# Mutations in a minibinder against a DUF7878 domain-containing protein

The target was a DUF7878 domain-containing protein from Pectobacteriaceae.

Target sequence: MEYPPGERKTNIDFNYLTIPSVNPNPQLLSEIEGRLIIKVNDEVFFDESDILLLELAKELSAWISVGSGDFIYYSMDYEEGPILSFQETEGSWRLSSVWCDEYIEKISYNSFLKQAECFISNLVSYLNNSHINHLDGLIKKI

Starting binder sequence: NPPAPPDQWLNFEESVAVKRRAKTLAKRVERLIKAGRPDEALDLFRAVEARLREGVRRLERTLREFVNGVLASARAEIARARQ

A model of the two together, with the target as the first chain:
Amino acid sequence: MEYPPGERKTNIDFNYLTIPSVNPNPQLLSEIEGRLIIKVNDEVFFDESDILLLELAKELSAWISVGSGDFIYYSMDYEEGPILSFQETEGSWRLSSVWCDEYIEKISYNSFLKQAECFISNLVSYLNNSHINHLDGLIKKI
Amino acid sequence: NPPAPPDQWLNFEESVAVKRRAKTLAKRVERLIKAGRPDEALDLFRAVEARLREGVRRLERTLREFVNGVLASARAEIARARQ
């Protein structure tokens, strides 16, 4: 057995962002959209366009900042949810979505946490390079 | 997030609700099609379509009435100033 049994690794990526004109726009959380892709062991679990990526990043950063508990994400853009959930059950972590018929168990907590941190960092860098700055009030320092 | 100024615009809150419902419909239809259930997707589309189109008509009417009101007020002010 070349790989440790038991835990699955995640990858969280985004592309195809829609970015509003910066000045004046007080509602960045509702206007930064893009495609969110989550793979588990290189297989696509979640691939959806029109996700409020900055809203998701804000919620993820808050969850990381707390340091414990489940992540459960509802979006202001959708009447249904959770859009994405990462929950612990009996020492095992589960990834699920209202848009996916199946959930995936035995997800590595550290893999998901690291990928969430990478996603936030990459999104912030992308937005800074696109002249959307001063996100400190929205994204908790992690 | 609080409504943008003016805070009491029903137009703004209704536009958010119409957008939210339209995006939700699109996701539900896509999911049903992927599950091999296109007849159920069509039924869902029909059930929601009329409400979405009525929401758009209300938004259009509200905007038209607002603009017409502004134009009427401006025309009256100009006419008064030219007397």

All structures and outcomes described here were computed from predicted models of the interface, and none was measured.

## I33V and R37K

Computationally, the binder carrying I33V and R37K bound comparably to its parent, the starting design. Neither position, 33 in helix 1 or 37 in a loop, made a persistent target contact before or after mutation. Binder K23 and K27 stopped packing against target D50 and E48, respectively, at no evident cost. The parent was retained.

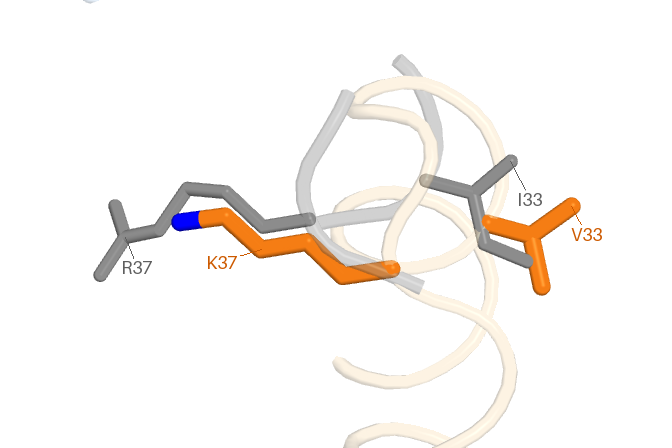
The I33V and R37K sites, with old side chains gray and new ones orange; target residues, blue in close-ups, are too distant to appear here. These views use one predicted model apiece and draw its polar contacts as dashes; the text follows the consensus of the predictions, so the two can differ.

## F12S and R20Y

With F12S and R20Y installed, the binder was predicted to be inferior to the parent. In helix 1, F12 had made no lasting target contact, whereas R20 had hydrogen-bonded to the backbone of target M76 and Y78 and rested against D77, Y78 and E79. The variant could not be placed reliably on the target, and this comparison did not separate the two mutations.

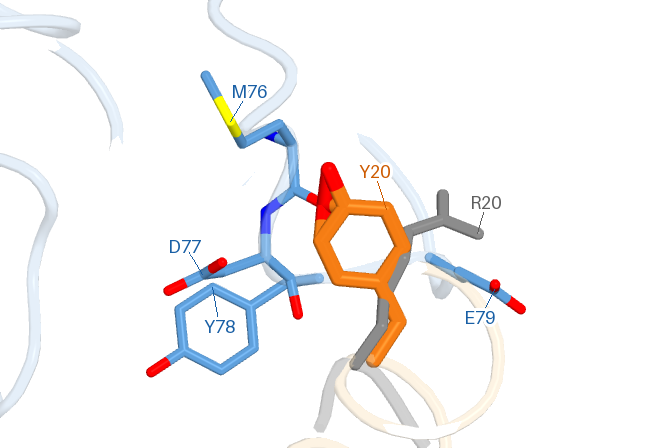
R20Y beside target M76, D77, Y78 and E79.

## K19H and R28P

Set against the parent, the K19H/R28P variant showed inferior predicted binding. Binder K19 had formed salt bridges with target E33 and D77, and binder R28 with target E80. Histidine is shorter than lysine and mostly uncharged, and proline could have distorted helix 1. Either might have contributed, but the modelled complex was too uncertain to tell.

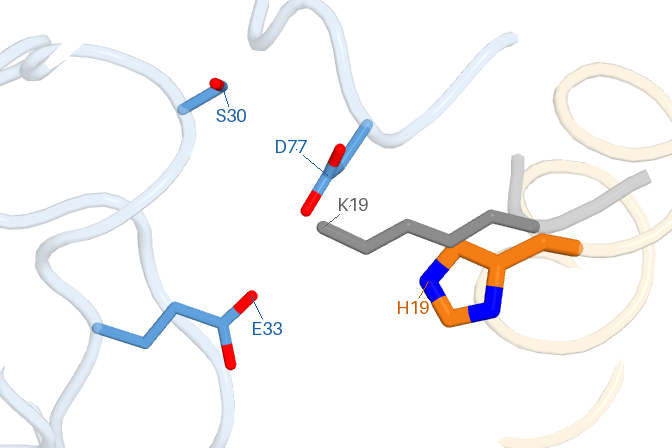
K19H with target S30, E33 and D77.

## K27R

K27R, when placed in the parent, shifted predicted binding unfavorably. In helix 1, K27 had formed a salt bridge with target E48, hydrogen-bonded to the S49 backbone and lain against E48, Y78 and W99. No dependable binding mode emerged for the variant. Since arginine preserved the charge, the site may have depended on the slimmer shape of lysine.

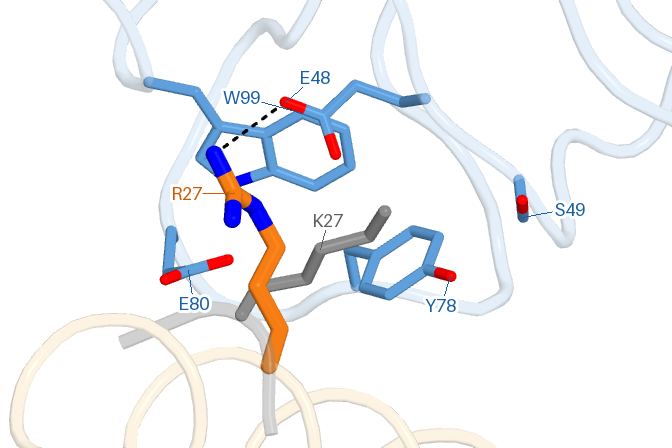
K27R among target E48, S49, Y78, E80 and W99.

## T24N

Carrying T24N, the binder was expected to be weaker than the parent. T24, in helix 1, had hydrogen-bonded to the backbone of target E79 and sat against E79 and E80. Asparagine is also polar, but its different reach and shape may have suited this loop poorly. Its own contacts could not be assigned with confidence.

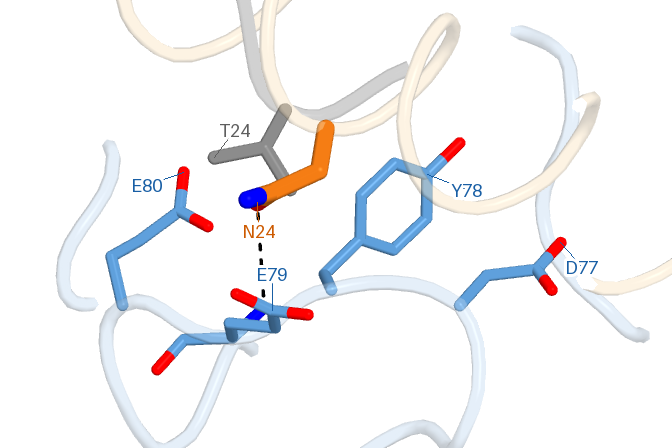
T24N next to target D77, Y78, E79 and E80.

## R20K and T24R

Together, R20K and T24R reduced predicted affinity. Both original residues had hydrogen-bonded to the backbone of the target loop spanning M76 to E80, and the variant had no well-defined placement. Extra positive charge near this acidic loop was apparently no substitute for the original fit, although neither mutation was examined alone.

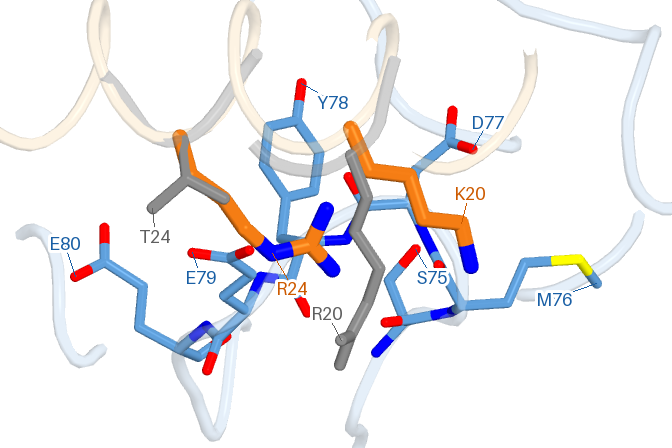
R20K and T24R, overlaid on the parent's pose, with target S75 through E80.

## K27M and R31L

In the calculations, the binder carrying K27M and R31L bound less well than the parent. Binder K27 and R31 had both leaned on target W99 while pairing with target E48 and D101, respectively. The hydrophobic replacements could form neither salt bridge, a plausible cause of the loss, but the variant's orientation remained uncertain.

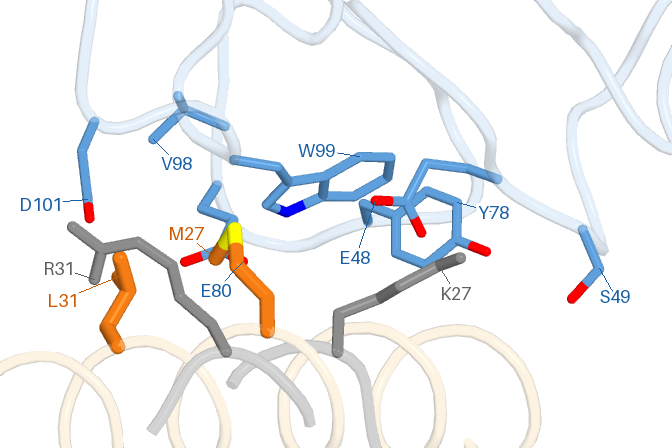
K27M and R31L, superimposed on the parent's pose, near target E48, Y78, W99 and D101.

## R20Y

With R20Y alone installed, the modelled binder was inferior to the parent. No reliable complex was obtained, so this mutation sufficed to cause a loss without F12S. A rigid, neutral ring probably could not reproduce the way arginine lay along the acidic target loop. The starting design remained the parent.

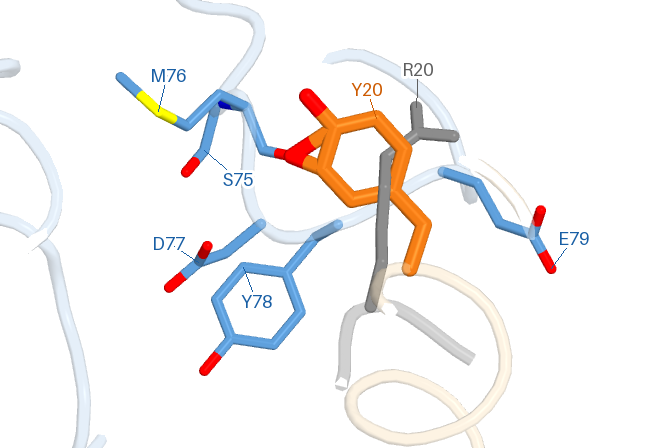
R20Y alongside target S75 through E79.

## L63W

Compared with the parent, the L63W variant was far superior in predicted binding. L63, in helix 3, had not engaged the target consistently, whereas W63 hydrogen-bonded to E31 in a target helix. The larger indole and its NH donor probably gave the binder an anchor outside helix 1. Binder R31 also gained a hydrogen bond to the target W99 backbone, while binder R20 lost its bond to target M76. This variant became the parent.

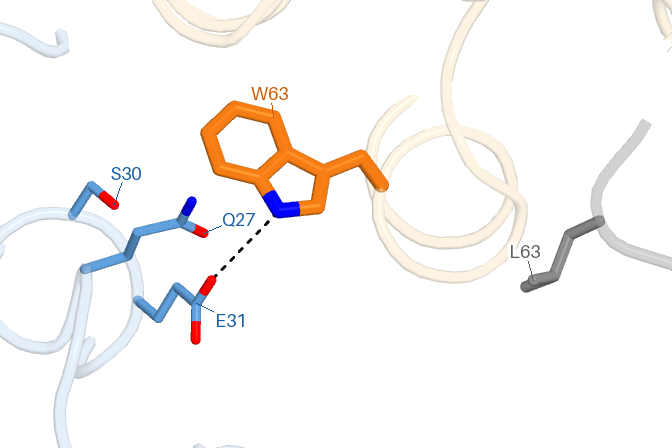
L63W with target Q27, S30 and E31, the previous binder overlaid on the new pose.

## T62R

Placed in the L63W parent, T62R shifted computed binding very unfavorably. Neither threonine nor arginine at this helix 3 position held a stable contact with the target, so the contacts did not explain the loss. The variant was set aside.

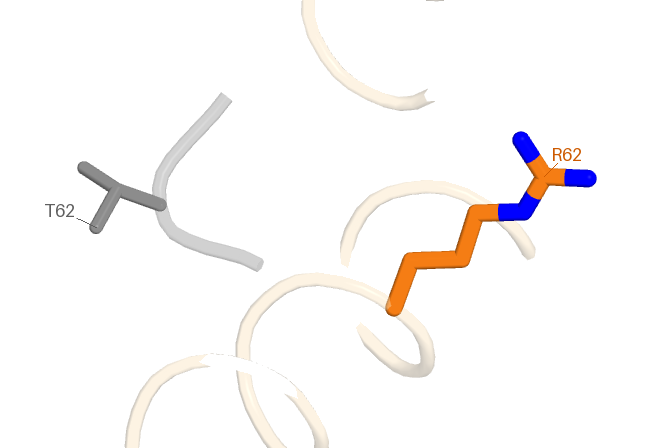
T62R, with the previous binder overlaid on the new pose and no target residue near enough to draw.

## K27Y and R31Y

Carrying K27Y and R31Y, the binder was predicted to be much weaker than the parent. The mutations removed the charges that had paired with target E48 and D101, and the variant could not be positioned convincingly. Any aromatic packing on offer from target Y78 and W99 seemingly failed to compensate.

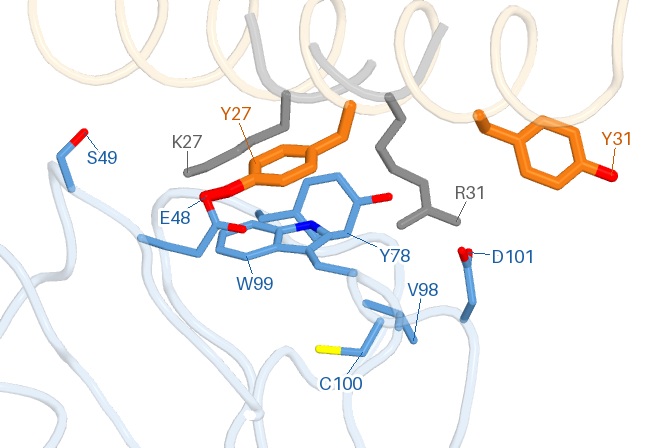
K27Y and R31Y near target E48, Y78, W99 and D101.

## K27W

The K27W mutation greatly reduced predicted affinity. Tryptophan still lay against target W99 but lacked the lysine's salt bridge to E48, backbone hydrogen bond to S49 and contact with Y78. Binder R31 also lost its hydrogen bond to target W99, while binder W63 gained one to target Q27. Nonpolar contact alone appeared insufficient at binder position 27.

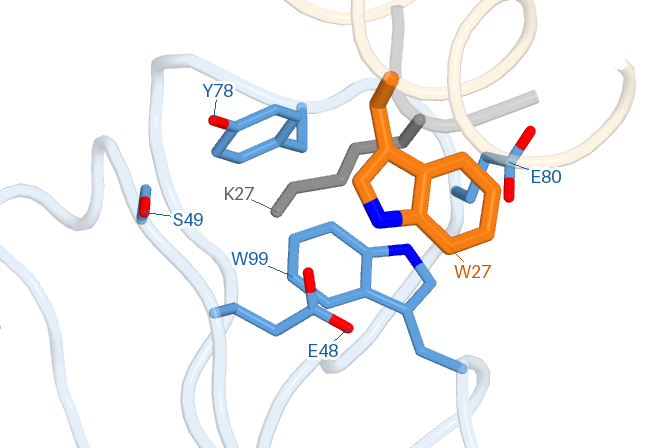
K27W with target E48, S49, Y78, E80 and W99.

## E30K and R31E

Computationally, the binder carrying E30K and R31E bound far less well than the parent. E30K removed a like-charge approach to target E48 but formed no lasting contact, and R31E abolished that position's interactions with target W99 and D101. Binder K27 also disengaged from target S49 and Y78, and binder R28 from target E80. The contacts pointed toward R31E as the cause, although neither mutation was isolated.

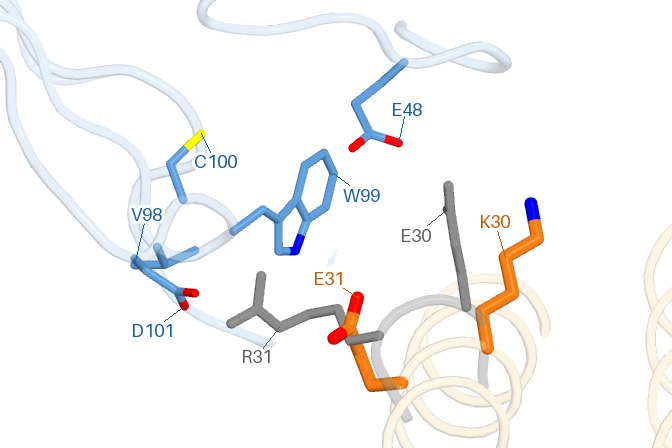
E30K and R31E with target E48 and V98 through D101.

## R20V

With R20V installed, the binder was predicted to be markedly inferior. Valine maintained contact with target D77, Y78 and E79 but no longer reached M76. Together with R20Y, this suggested that the acidic loop favored a long, flexible, positively charged side chain here.

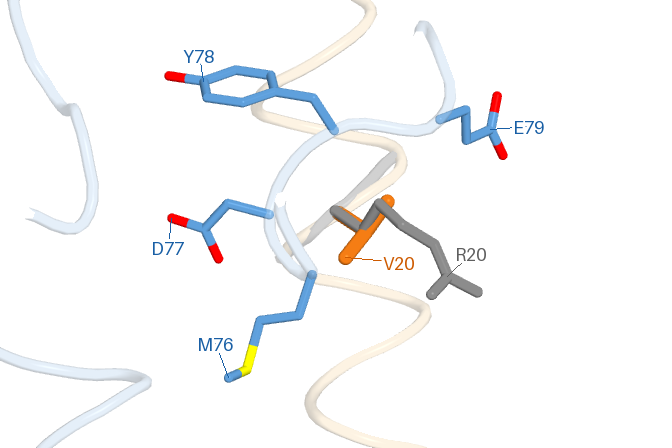
R20V beside target M76, D77, Y78 and E79.

## R28L

Set against the parent, the R28L variant had inferior computed binding. The arginine's salt bridge with target E80 was lost, and leucine only grazed that residue, suggesting that the charge pair mattered. As with K27W, binder W63 gained a hydrogen bond to target Q27 and binder R31 lost one to target W99. The L63W design remained the parent.

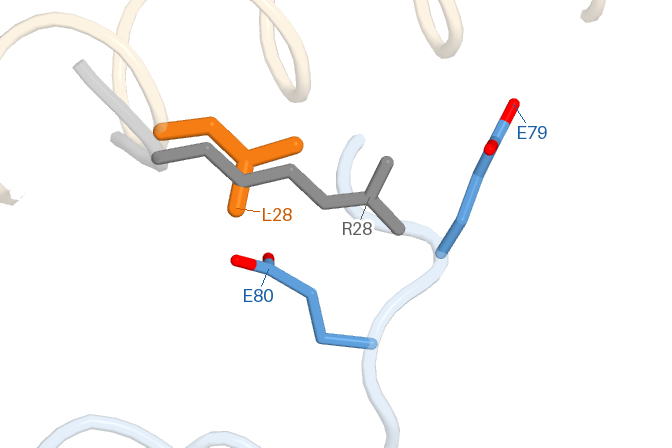
R28L next to target E79 and E80.

## F66R

F66R, when placed in the parent, shifted predicted binding very favorably. In helix 3, F66 had rested against target E33, whereas R66 formed salt bridges with both E33 and D50 on the target's strands. A cation probably complemented these carboxylates much better than a nonpolar ring had. The L63W/F66R design became the parent.

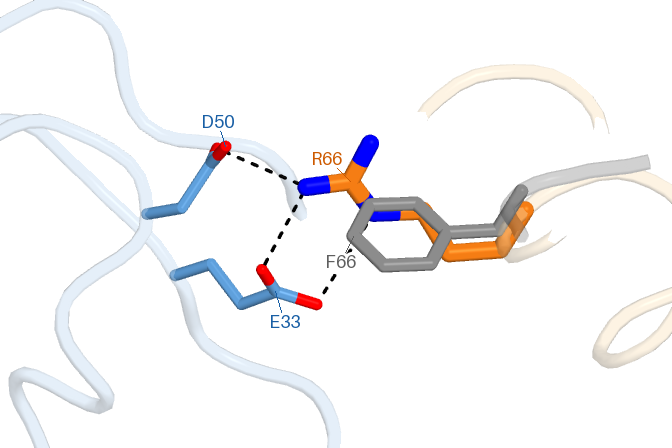
F66R with target E33 and D50.

## W63F

Carrying W63F, the binder was expected to perform about as well as the parent. Tryptophan had lain against target S30 and hydrogen-bonded to E31, while phenylalanine only brushed target Q27 and S30. The hydrogen bond thus appeared dispensable, at least with binder R66 present, and aromatic bulk may have contributed to the earlier gain over leucine. W63 was kept.

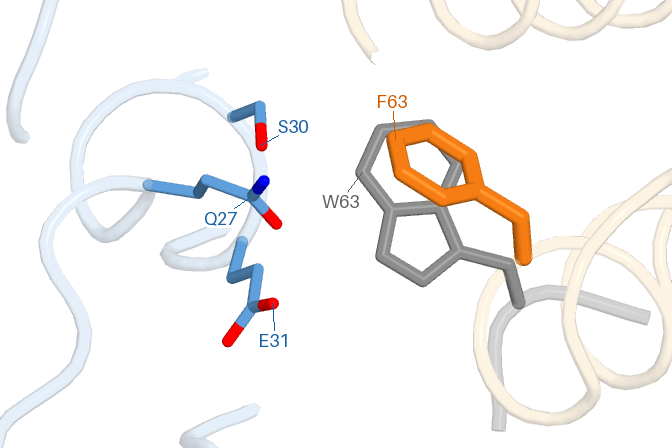
W63F near target Q27, S30 and E31.

## K23Q

The K23Q mutation was approximately neutral for predicted affinity. This helix 1 position lost its salt bridges to target E33 and D77 and its hydrogen bond to the D50 backbone. Glutamine stayed nestled against target D50, D77 and Y78 and hydrogen-bonded to Y78, which may have offset those losses. The parent was unchanged.

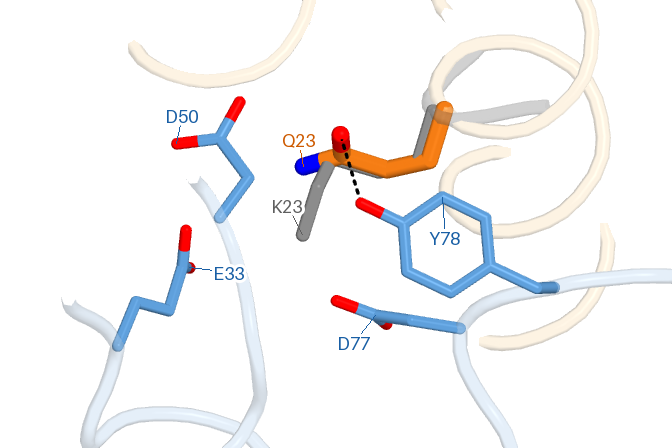
K23Q among target E33, D50, D77 and Y78.

## R61P and T62R

In the calculations, the binder carrying R61P and T62R bound better than the parent. In helix 3, position 61 had no regular target contact as either residue, while R62 formed a new salt bridge with target E31. Binder W63 also settled against that glutamate, and binder K23 stopped packing against target D50.

T62R alone had been strongly unfavorable in a parent lacking F66R. The proline, R66 or both may have helped R62 reach the target, but no variant distinguished these possibilities. Both mutations were kept.

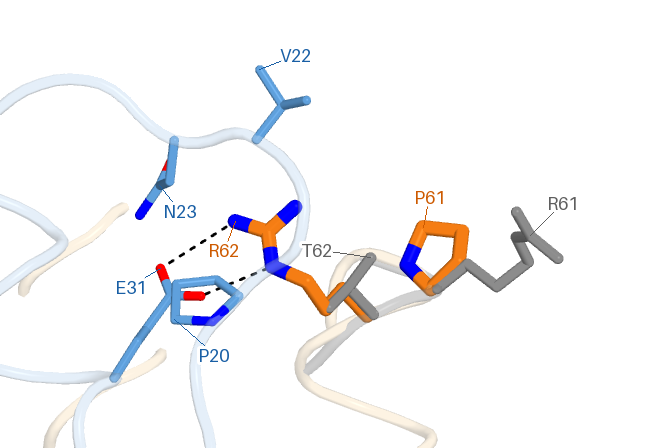
R61P and T62R with target P20, V22, N23 and E31.

## The R61P/T62R/L63W/F66R design

The best design overall combined these four helix 3 mutations and was predicted to bind far better than the starting design, with a confidently modelled interface.

Final binder sequence: NPPAPPDQWLNFEESVAVKRRAKTLAKRVERLIKAGRPDEALDLFRAVEARLREGVRRLEPRWRERVNGVLASARAEIARARQ

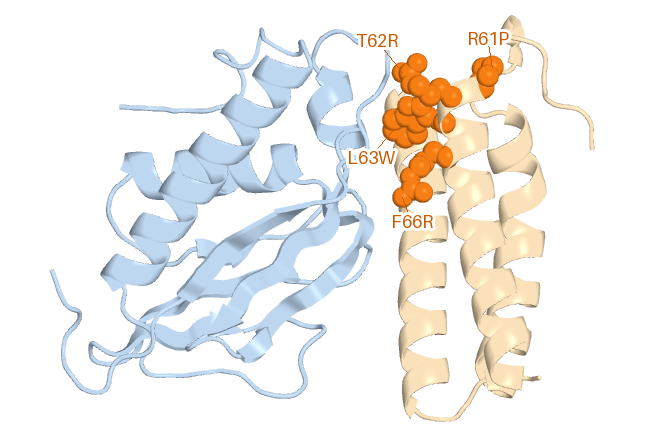
The whole final complex, with the target pale blue, the binder pale orange and the side chains changed by R61P, T62R, L63W and F66R as orange spheres.

The predictions favored a positively charged binder face fitted closely to the target's acidic surface. On helix 1, single mutations supported arginine at position 20 along target M76 to E79, and a compact threonine at 24 against the target E79 backbone. They also supported lysine at 27, pairing with target E48 beside Y78 and W99, and arginine at 28 opposite target E80. Binder K19, bridging target E33 and D77, and binder R31, against target W99, appeared worth keeping, although both were changed only in double mutants.

On helix 3, the models favored arginine at 66 for target E33 and D50, and an aromatic residue at 63 near target S30. Arginine at 62, paired with target E31, was favorable only in the design that also carried P61 and R66. The binder tolerated phenylalanine at 63 and glutamine at 23, so not every polar contact was essential.

The predictions argued against hydrophobic or aromatic replacements for binder R20, K27 and R28, and against the double mutants that put proline at 28 or glutamate at 31. Positive charge alone was not enough, as K27R and R20K/T24R indicated: the favored side chains also had the length and shape to meet particular carboxylates and backbone groups on the target.